# Side-chain substitutions in a minibinder against an Azonexus DUF3024 protein

A phenylalanine carried on a loop is the most distinctive residue of the binding site on the target, a DUF3024 domain-containing protein from Azonexus. The site also takes in a strand bearing aliphatic side chains, a largely polar loop and the end of the target chain. The binder is a 91-residue miniprotein of four helices. Every structure described here is computed, and every statement about binding follows from those predictions rather than from measurement.

Target sequence: MPLPVLAQHLARNRLAAYCEQRYPPELRESVRLDLRFEDDAVVLYESRPSPQHAGQWIHLDIARFRYNLGSGTWLLDAPSFGGHSPWRQYSHRPERELRRLLALLDEDAEGVFWS

Starting binder sequence: MIDELLSELDRLFPRTASDPEAQKRYEETSQQLLDAVKATPPEKFSEKQLRRMYKQLPKFADAIEHNPDSELSKILRELIDLFEEIAEARS

The two are predicted to dock like this:
Amino acid sequence: MPLPVLAQHLARNRLAAYCEQRYPPELRESVRLDLRFEDDAVVLYESRPSPQHAGQWIHLDIARFRYNLGSGTWLLDAPSFGGHSPWRQYSHRPERELRRLLALLDEDAEGVFWS
Amino acid sequence: MIDELLSELDRLFPRTASDPEAQKRYEETSQQLLDAVKATPPEKFSEKQLRRMYKQLPKFADAIEHNPDSELSKILRELIDLFEEIAEARS
């Protein structure tokens, strides 16, 4: 089920600010963060220029924020390698505010988002 | 050993197109990684190491696409296959 319009706006505003603040503007040609909406979720991904293919970028998914419409809460997923899904649930406590999940992302206590 | 090899690949990757010495070192480091991963039982990899290996895959794919028949591409394909086997063995 796709994200409701209000949830999309709230996610876009909060997460876009996060993306713009993660790297200083002088690094924009070397690394960028961006978002895409997929079903009930927003995916944060990092892009870096391809050294082999001028003008192309290499994309790496960093994190997924899943929305539960029934509870109005979010969960944070980390990328998963192998198995049945590209994502694995990382946080287990549903959160109404994305800022709490962004704090977990910044902390990256298990080294699975940014390392 | 594996963590250090992964870090070295990350250091070398941006330079591979413009620096022949970096390209040579990238191939050598990729072979060293392949040998080290083959020598490691799947259950010995930490979750963090598996994710670090995952993060290499887009870079491996980019390098393979550039020169699909190279010795480097053969090594990288073998690494991709091995990473998938390890992940399946642990799932």

In the starting model, binder helices 3 and 4 gather around that phenylalanine, Phe81. Helix 3 also runs from the target's terminal residues, Gly111 to Ser115, across Leu60 and Ile58 of the strand to the loop spanning Ser50 to His53, where helix 1 joins it. Each variant is made from, and compared with, the working design, meaning the best design up to that point.

## 1. Phe13 to Pro

Phe13, in binder helix 1, rests against the target's Pro51 and Ile58. With proline in its place, predicted affinity decreases, and the substitution is set aside. The variant cannot be placed reliably on the target, but proline removes the aromatic ring and a backbone hydrogen-bond donor, so both the packing and the helix may suffer.

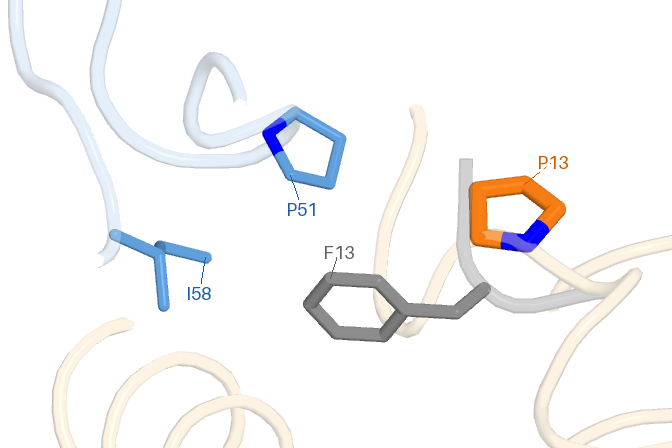
Phe13 to Pro, laid onto the earlier pose near target Pro51 and Ile58, with the old side chain gray, the new one orange and target residues blue. Here and below, any dashes link polar atoms that lie close in one sampled model; some don't hold up in repeat predictions, and the text doesn't count them.

## 2. Lys59 to Phe

Lys59 lies in binder helix 3 and makes no consistent contact with the target. Predicted affinity increases greatly when it becomes phenylalanine, and this variant becomes the working design. The ring lies against the target's Arg48 and Ile58, both in strands. It probably covers nonpolar surface that lysine left unused, and the substitution also removes a positive charge near the arginine.

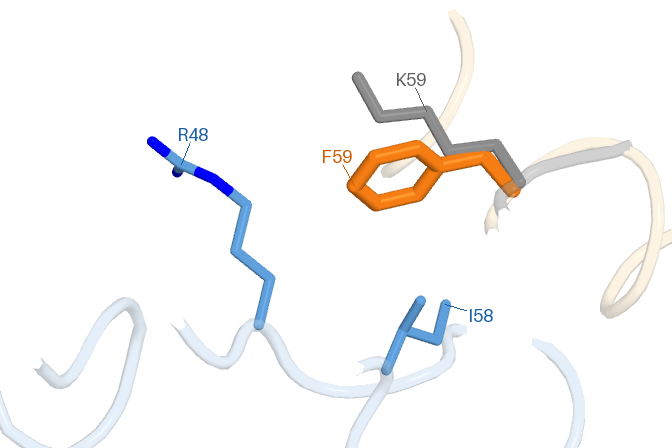
Lys59 to Phe, with target Arg48 and Ile58.

## 3. Glu65 to Gln

Glu65 of helix 3 leans on the target's His53, and glutamine offers a similar shape without the charge. Predicted affinity is essentially unchanged, so glutamate stays. Gln65 meets the same histidine, which suggests that this contact does not depend on a negative charge.

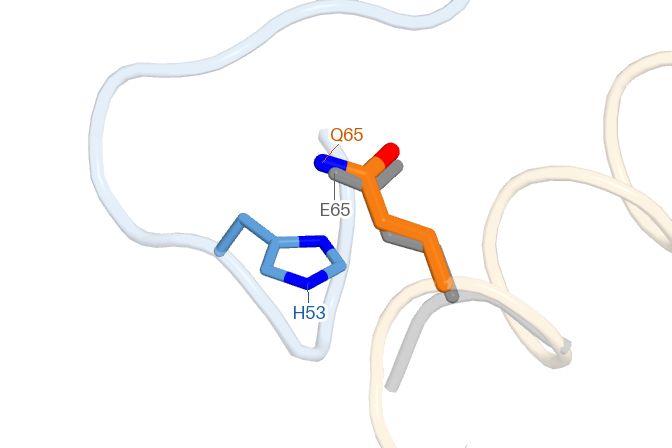
Glu65 to Gln, beside target His53.

## 4. Ser30 to Ala

Ser30 sits in binder helix 2, away from the interface. Alanine leaves predicted affinity about where it was and is not adopted. It makes no steady target contact either, and although the binder's Lys48 and Lys55 pick up contacts with target Ser115, these bring no evident benefit.

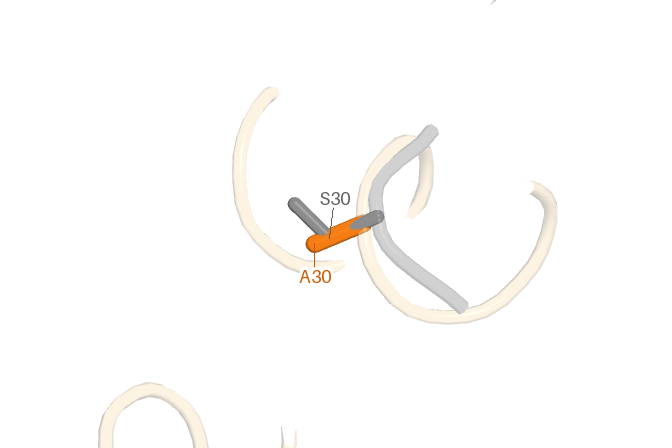
Ser30 to Ala, with no target residue near enough to be drawn.

## 5. Leu50 to Phe, Arg51 to Glu, Lys55 to Phe and Phe83 to Ile

The binder's Leu50 and Phe83 both touch target Phe81. Its Arg51 hydrogen-bonds to the backbone of target Pro79 and lies against Val112, close to the like-charged Arg88. Its Lys55 crosses target Leu60 and bonds to the backbone of Phe113 and Trp114.

Together, the substitutions decrease predicted affinity sharply, and none is kept. No dependable pose emerges. Losing the basic side chains that donate hydrogen bonds to the target backbone is a plausible cause, though it cannot be separated from the changes around Phe81.

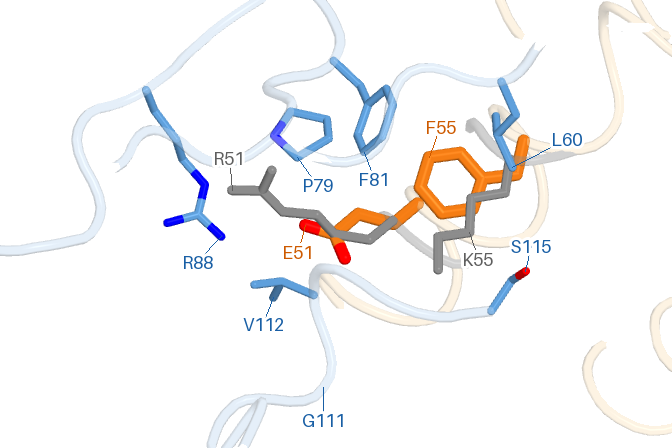
Arg51 to Glu and Lys55 to Phe, with target residues including Leu60, Pro79, Arg88 and Val112.

## 6. Asp62 to Phe

Asp62, in helix 3, hydrogen-bonds to the target's Ser50 and His53 while resting on Ile58. A large decrease in predicted affinity follows its replacement by phenylalanine, and aspartate is retained. The model no longer settles on a trustworthy arrangement, probably because a bulky nonpolar ring cannot reproduce the bonds that a short carboxylate makes with this loop.

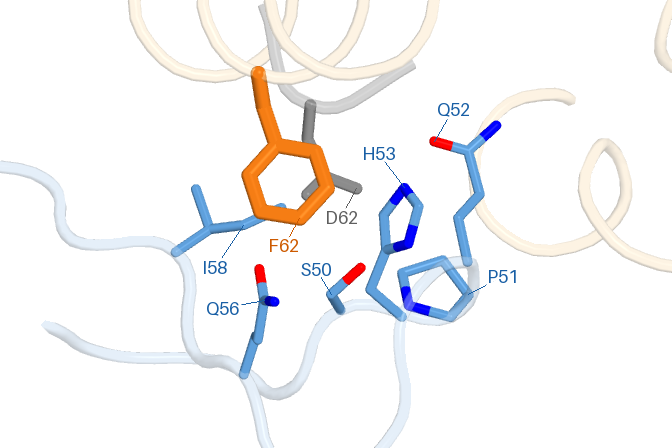
Asp62 to Phe, with target Ser50, Pro51, Gln52, His53 and Ile58.

## 7. Glu47 to Asp, Lys48 to Arg, Tyr54 to Arg and Asp62 to Arg

All these binder positions lie in helix 3. Glu47 forms a salt bridge with target Arg88, Lys48 touches target Gly111, Tyr54 lies on target Pro79 and Phe81, and Asp62 bonds to the polar loop. Predicted affinity decreases steeply, leaving the working design as it was. The pose is too uncertain for contacts to be read. Loss of Asp62 is a reasonable suspect given variant 6, but the other substitutions may contribute.

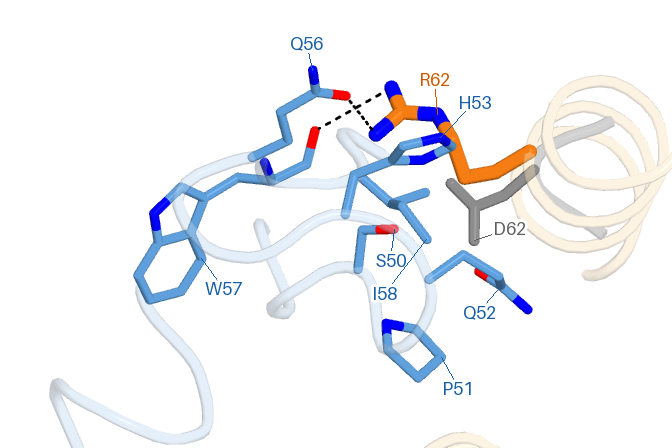
Asp62 to Arg, with target residues including Ser50, His53 and Ile58.

## 8. Phe13 to Trp, Glu47 to Ile, Arg51 to Gln and Glu65 to Lys

In the working design, Phe13 meets target Pro51 and Ile58, Glu47 pairs with target Arg88, Arg51 engages target Pro79 and Val112, and Glu65 touches target His53. This combination decreases predicted affinity and is dropped.

Most contacts survive. Trp13 and Lys65 keep their predecessors' partners, and Gln51 still bonds to the target's Pro79 backbone. Ile47 gives up the salt bridge and only grazes target Val112. These differences do not single out a cause.

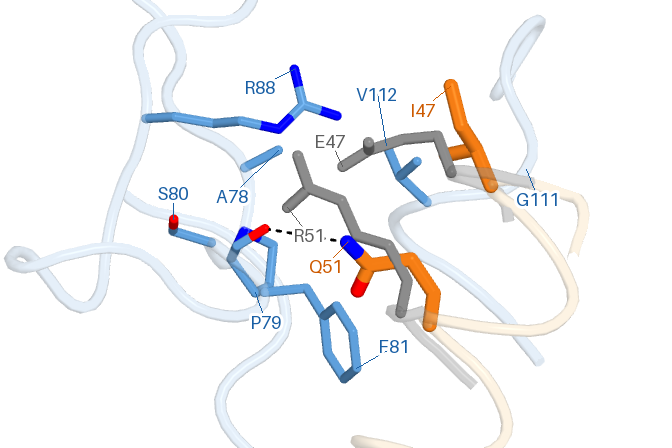
Arg51 to Gln and Glu47 to Ile, with target residues including Pro79, Arg88 and Val112.

## 9. Lys55 to Arg, Pro58 to Lys, Asp62 to Lys and Phe83 to Val

The binder's Lys55 bonds to the target's terminal backbone, Pro58 brushes the strand, Asp62 holds the polar loop, and Phe83 meets target Phe81. Predicted affinity decreases with these substitutions, and they are not carried forward.

The binder shifts on the target. Arg55 bonds to the backbone of target Val112 and Phe113, while Lys58 and Val83 find no steady partner. Lys62 lies on target Ile58 and Leu60 and bonds to the His59 backbone instead of Ser50 and His53. Losing the aspartate's hold may permit the shift, although this variant does not isolate it.

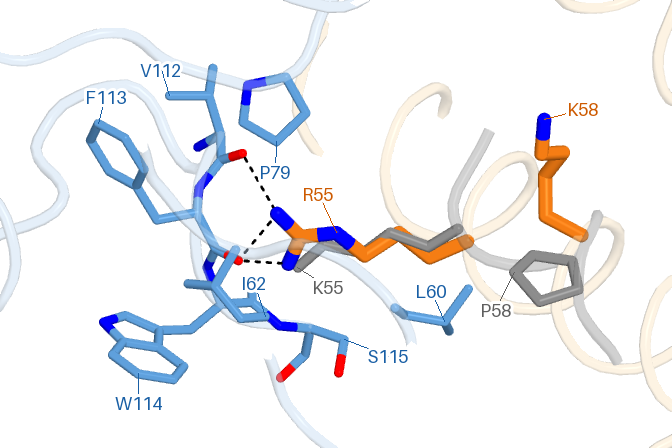
Lys55 to Arg and Pro58 to Lys, with target residues including Leu60, Val112, Phe113 and Trp114.

## 10. Met53 to Ile

Met53 of helix 3 makes only glancing contact with target Phe81. Isoleucine produces no appreciable change in predicted affinity, and methionine remains. The faint contact disappears, so it probably contributes little.

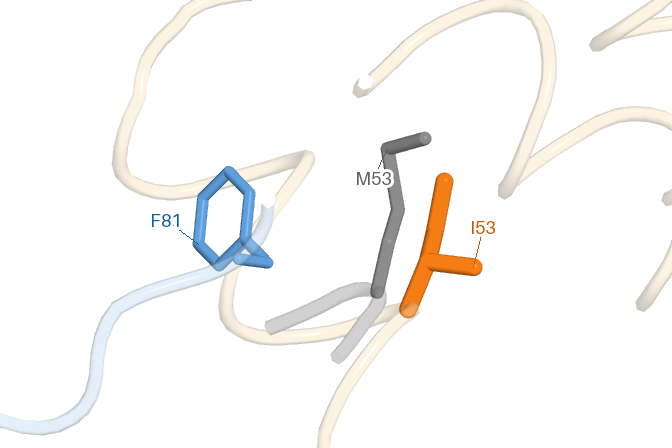
Met53 to Ile, near target Phe81.

## 11. Tyr54 to Gln

Tyr54, also in helix 3, lies against the target's Pro79 and Phe81. Glutamine here increases predicted affinity and enters the working design. Gln54 keeps contact with Phe81 and adds a hydrogen bond to the backbone of target Ser80, while the binder's Lys48 gains contact with target Ser115. A slimmer, flexible amide may suit this loop because it can reach the backbone while still lying beside the ring.

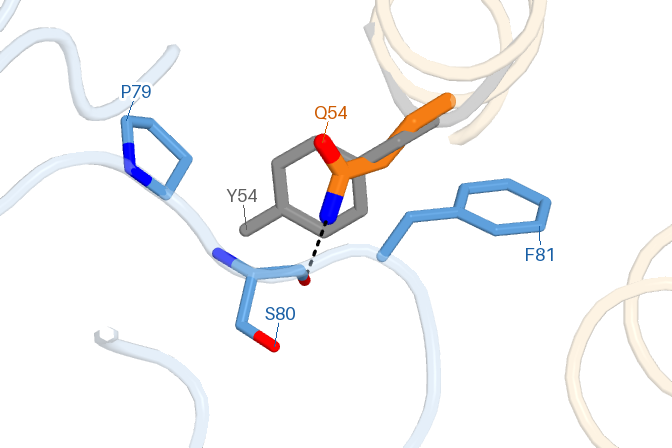
Tyr54 to Gln, with target Pro79, Ser80 and Phe81.

## 12. His66 to Thr

His66, late in helix 3, touches and hydrogen-bonds to target Gln52. Predicted affinity holds roughly steady with threonine, which is not retained. Thr66 still touches Gln52 but bonds to target His53, and the binder's Glu65 loses its contact with that histidine. One polar arrangement seems to be traded for another of similar value.

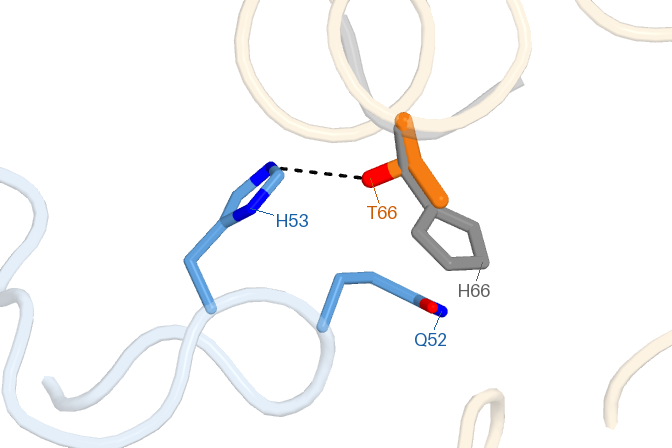
His66 to Thr, with target Gln52 and His53.

## 13. Pro58 to Phe

Pro58 sits within binder helix 3, just skimming the target's Ile58, His59 and Leu60. When it becomes phenylalanine, predicted affinity decreases, so proline is kept. The new ring and the neighbouring Phe59 both settle against target Leu60, while the binder's Lys55 loses contact with it. A larger residue here may disturb packing that already fits the strand.

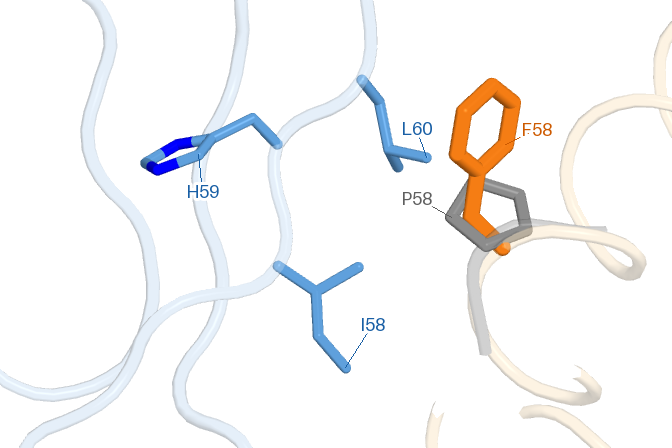
Pro58 to Phe, with target Ile58, His59 and Leu60.

## 14. Thr16 to Ile, Ala17 to Gly, Glu47 to Leu and Lys48 to Arg

Thr16 of helix 1 hydrogen-bonds to target Gln52, and Ala17 in the following loop touches target Pro51 and Gln52. In helix 3, Glu47 no longer has a steady partner in the working design, and Lys48 meets target Ser115. Predicted affinity increases, and the whole set is carried forward.

Ile16 lies against target Pro51 and Gln52, which Gly17 only brushes, and Leu47 rests on target Val112. The binder's Arg48 makes light contacts with the terminal loop, while its Arg51 gains contact with target Phe81 and a bond to the Phe113 backbone. Added nonpolar packing at both ends of the interface could explain the gain, but no single substitution can be credited.

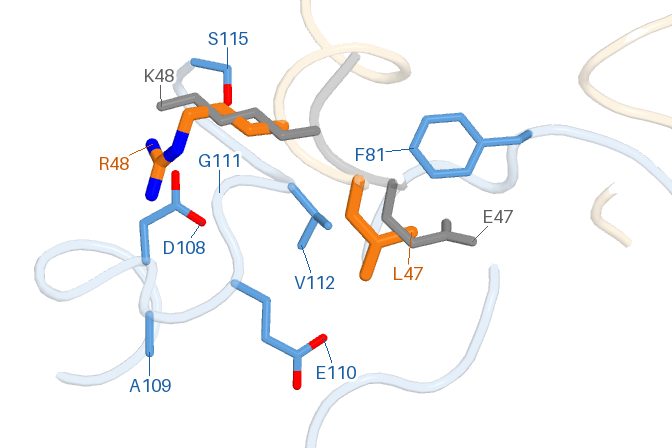
Lys48 to Arg and Glu47 to Leu, with target residues including Asp108, Glu110, Gly111, Val112 and Ser115.

## 15. His66 to Asn

The binder's His66, still bonded to target Gln52, is exchanged for asparagine. Predicted affinity is about the same, and histidine stays. Asn66 preserves both the bond and the packing, and the binder's Asp62 gains a bond to the same glutamine. An amide can apparently stand in for the imidazole.

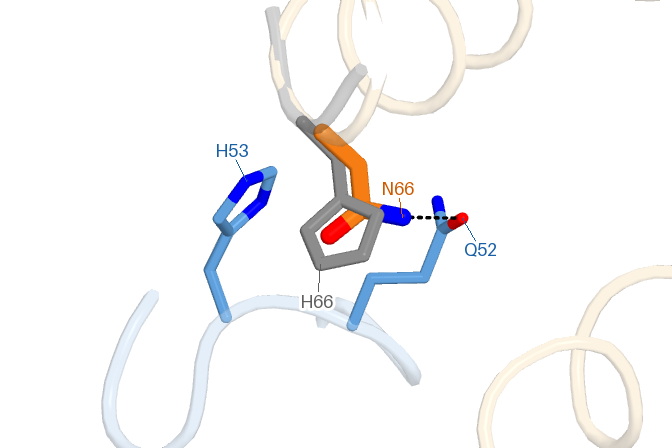
His66 to Asn, beside target Gln52 and His53.

## 16. Phe83 to Tyr

Phe83 of helix 4 now only grazes target Phe81. Adding a hydroxyl to make tyrosine has little effect on predicted affinity, and the working design is unaltered. The contact remains marginal, consistent with a position that tolerates the extra group without using it.

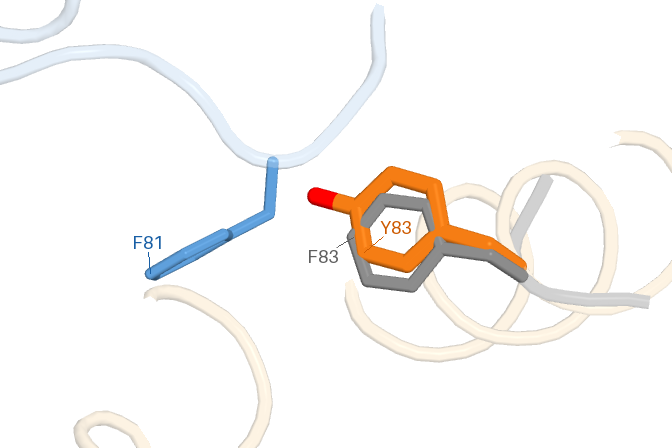
Phe83 to Tyr, near target Phe81.

## 17. Pro58 to Ile, Phe59 to Val, Glu88 to Ala and Ser91 to Gln

In helix 3, Pro58 skims the strand and Phe59 covers the target's Arg48 and Ile58. Near the binder's end, Glu88 brushes target Gly83 and Ser91 touches target Gly82. The result is a decrease in predicted affinity, and the set is discarded.

The new isoleucine reaches target Leu60, while Val59 keeps target Ile58 but loses target Arg48. Ala88 has no steady contact, and Gln91 only faint ones. The binder's Ile16 and Lys55 also lose their packing against target Pro51 and Ser115, respectively. Variants 2 and 13 point to the lost ring at 59 and the added bulk at 58 as likely contributors.

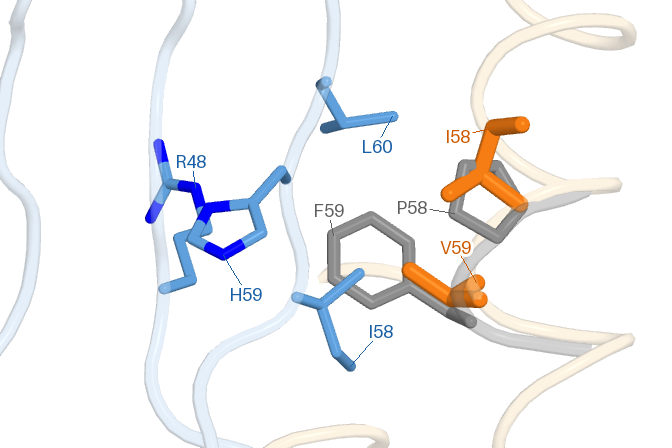
Pro58 to Ile and Phe59 to Val, with target Arg48, Ile58, His59 and Leu60.

## 18. Leu47 to Ala

Leu47, early in helix 3, rests on target Val112. Shortening it to alanine leaves predicted affinity much the same, and leucine is kept. Ala47 only skirts the target's Glu110, Gly111 and Val112, while at target Phe81 the binder's Leu57 takes over from Leu50 and Arg51. The leucine's packing therefore seems dispensable and is unlikely to explain the gain in variant 14 by itself.

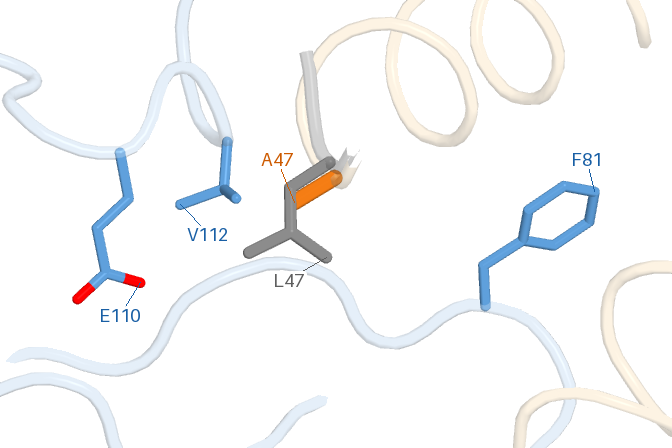
Leu47 to Ala, with target Phe81, Glu110 and Val112.

## The final design and the preferences of the site

The best design overall is variant 14, whose predicted affinity is far above that of the start and whose interface is modelled with confidence. It carries Thr16 to Ile, Ala17 to Gly, Glu47 to Leu, Lys48 to Arg, Tyr54 to Gln and Lys59 to Phe.

Final binder sequence: MIDELLSELDRLFPRIGSDPEAQKRYEETSQQLLDAVKATPPEKFSLRQLRRMQKQLPFFADAIEHNPDSELSKILRELIDLFEEIAEARS

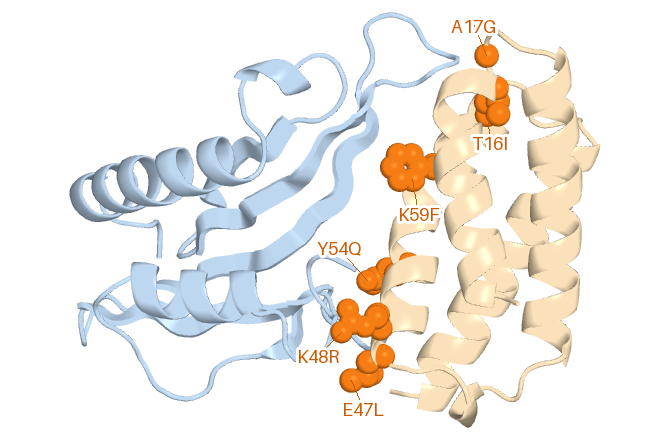
The final complex, with the target pale blue, the binder pale orange and side chains that differ from the start as orange spheres.

The predictions favor an interface carried by helix 3. Single substitutions give the clearest support for an aromatic ring at binder position 59, against target Arg48 and Ile58; a glutamine at 54, bonding to the target backbone beside Phe81; and an aspartate at 62, bonding to target Ser50 and His53. Evidence from combined substitutions is less direct, but is consistent with long basic side chains at 51 and 55 that reach the target backbone. On helix 1, the favored design places nonpolar residues at 13 and 16 against target Pro51.

Binder positions 30, 47, 53, 65, 66 and 83 tolerate the single substitutions tried, with little predicted gain or loss. The predictions argue against proline at 13, a bulky replacement for Pro58, and large aromatic or basic residues at 62. Overall, they favor a binder that covers the target's exposed nonpolar side chains while keeping polar groups within reach of its loops.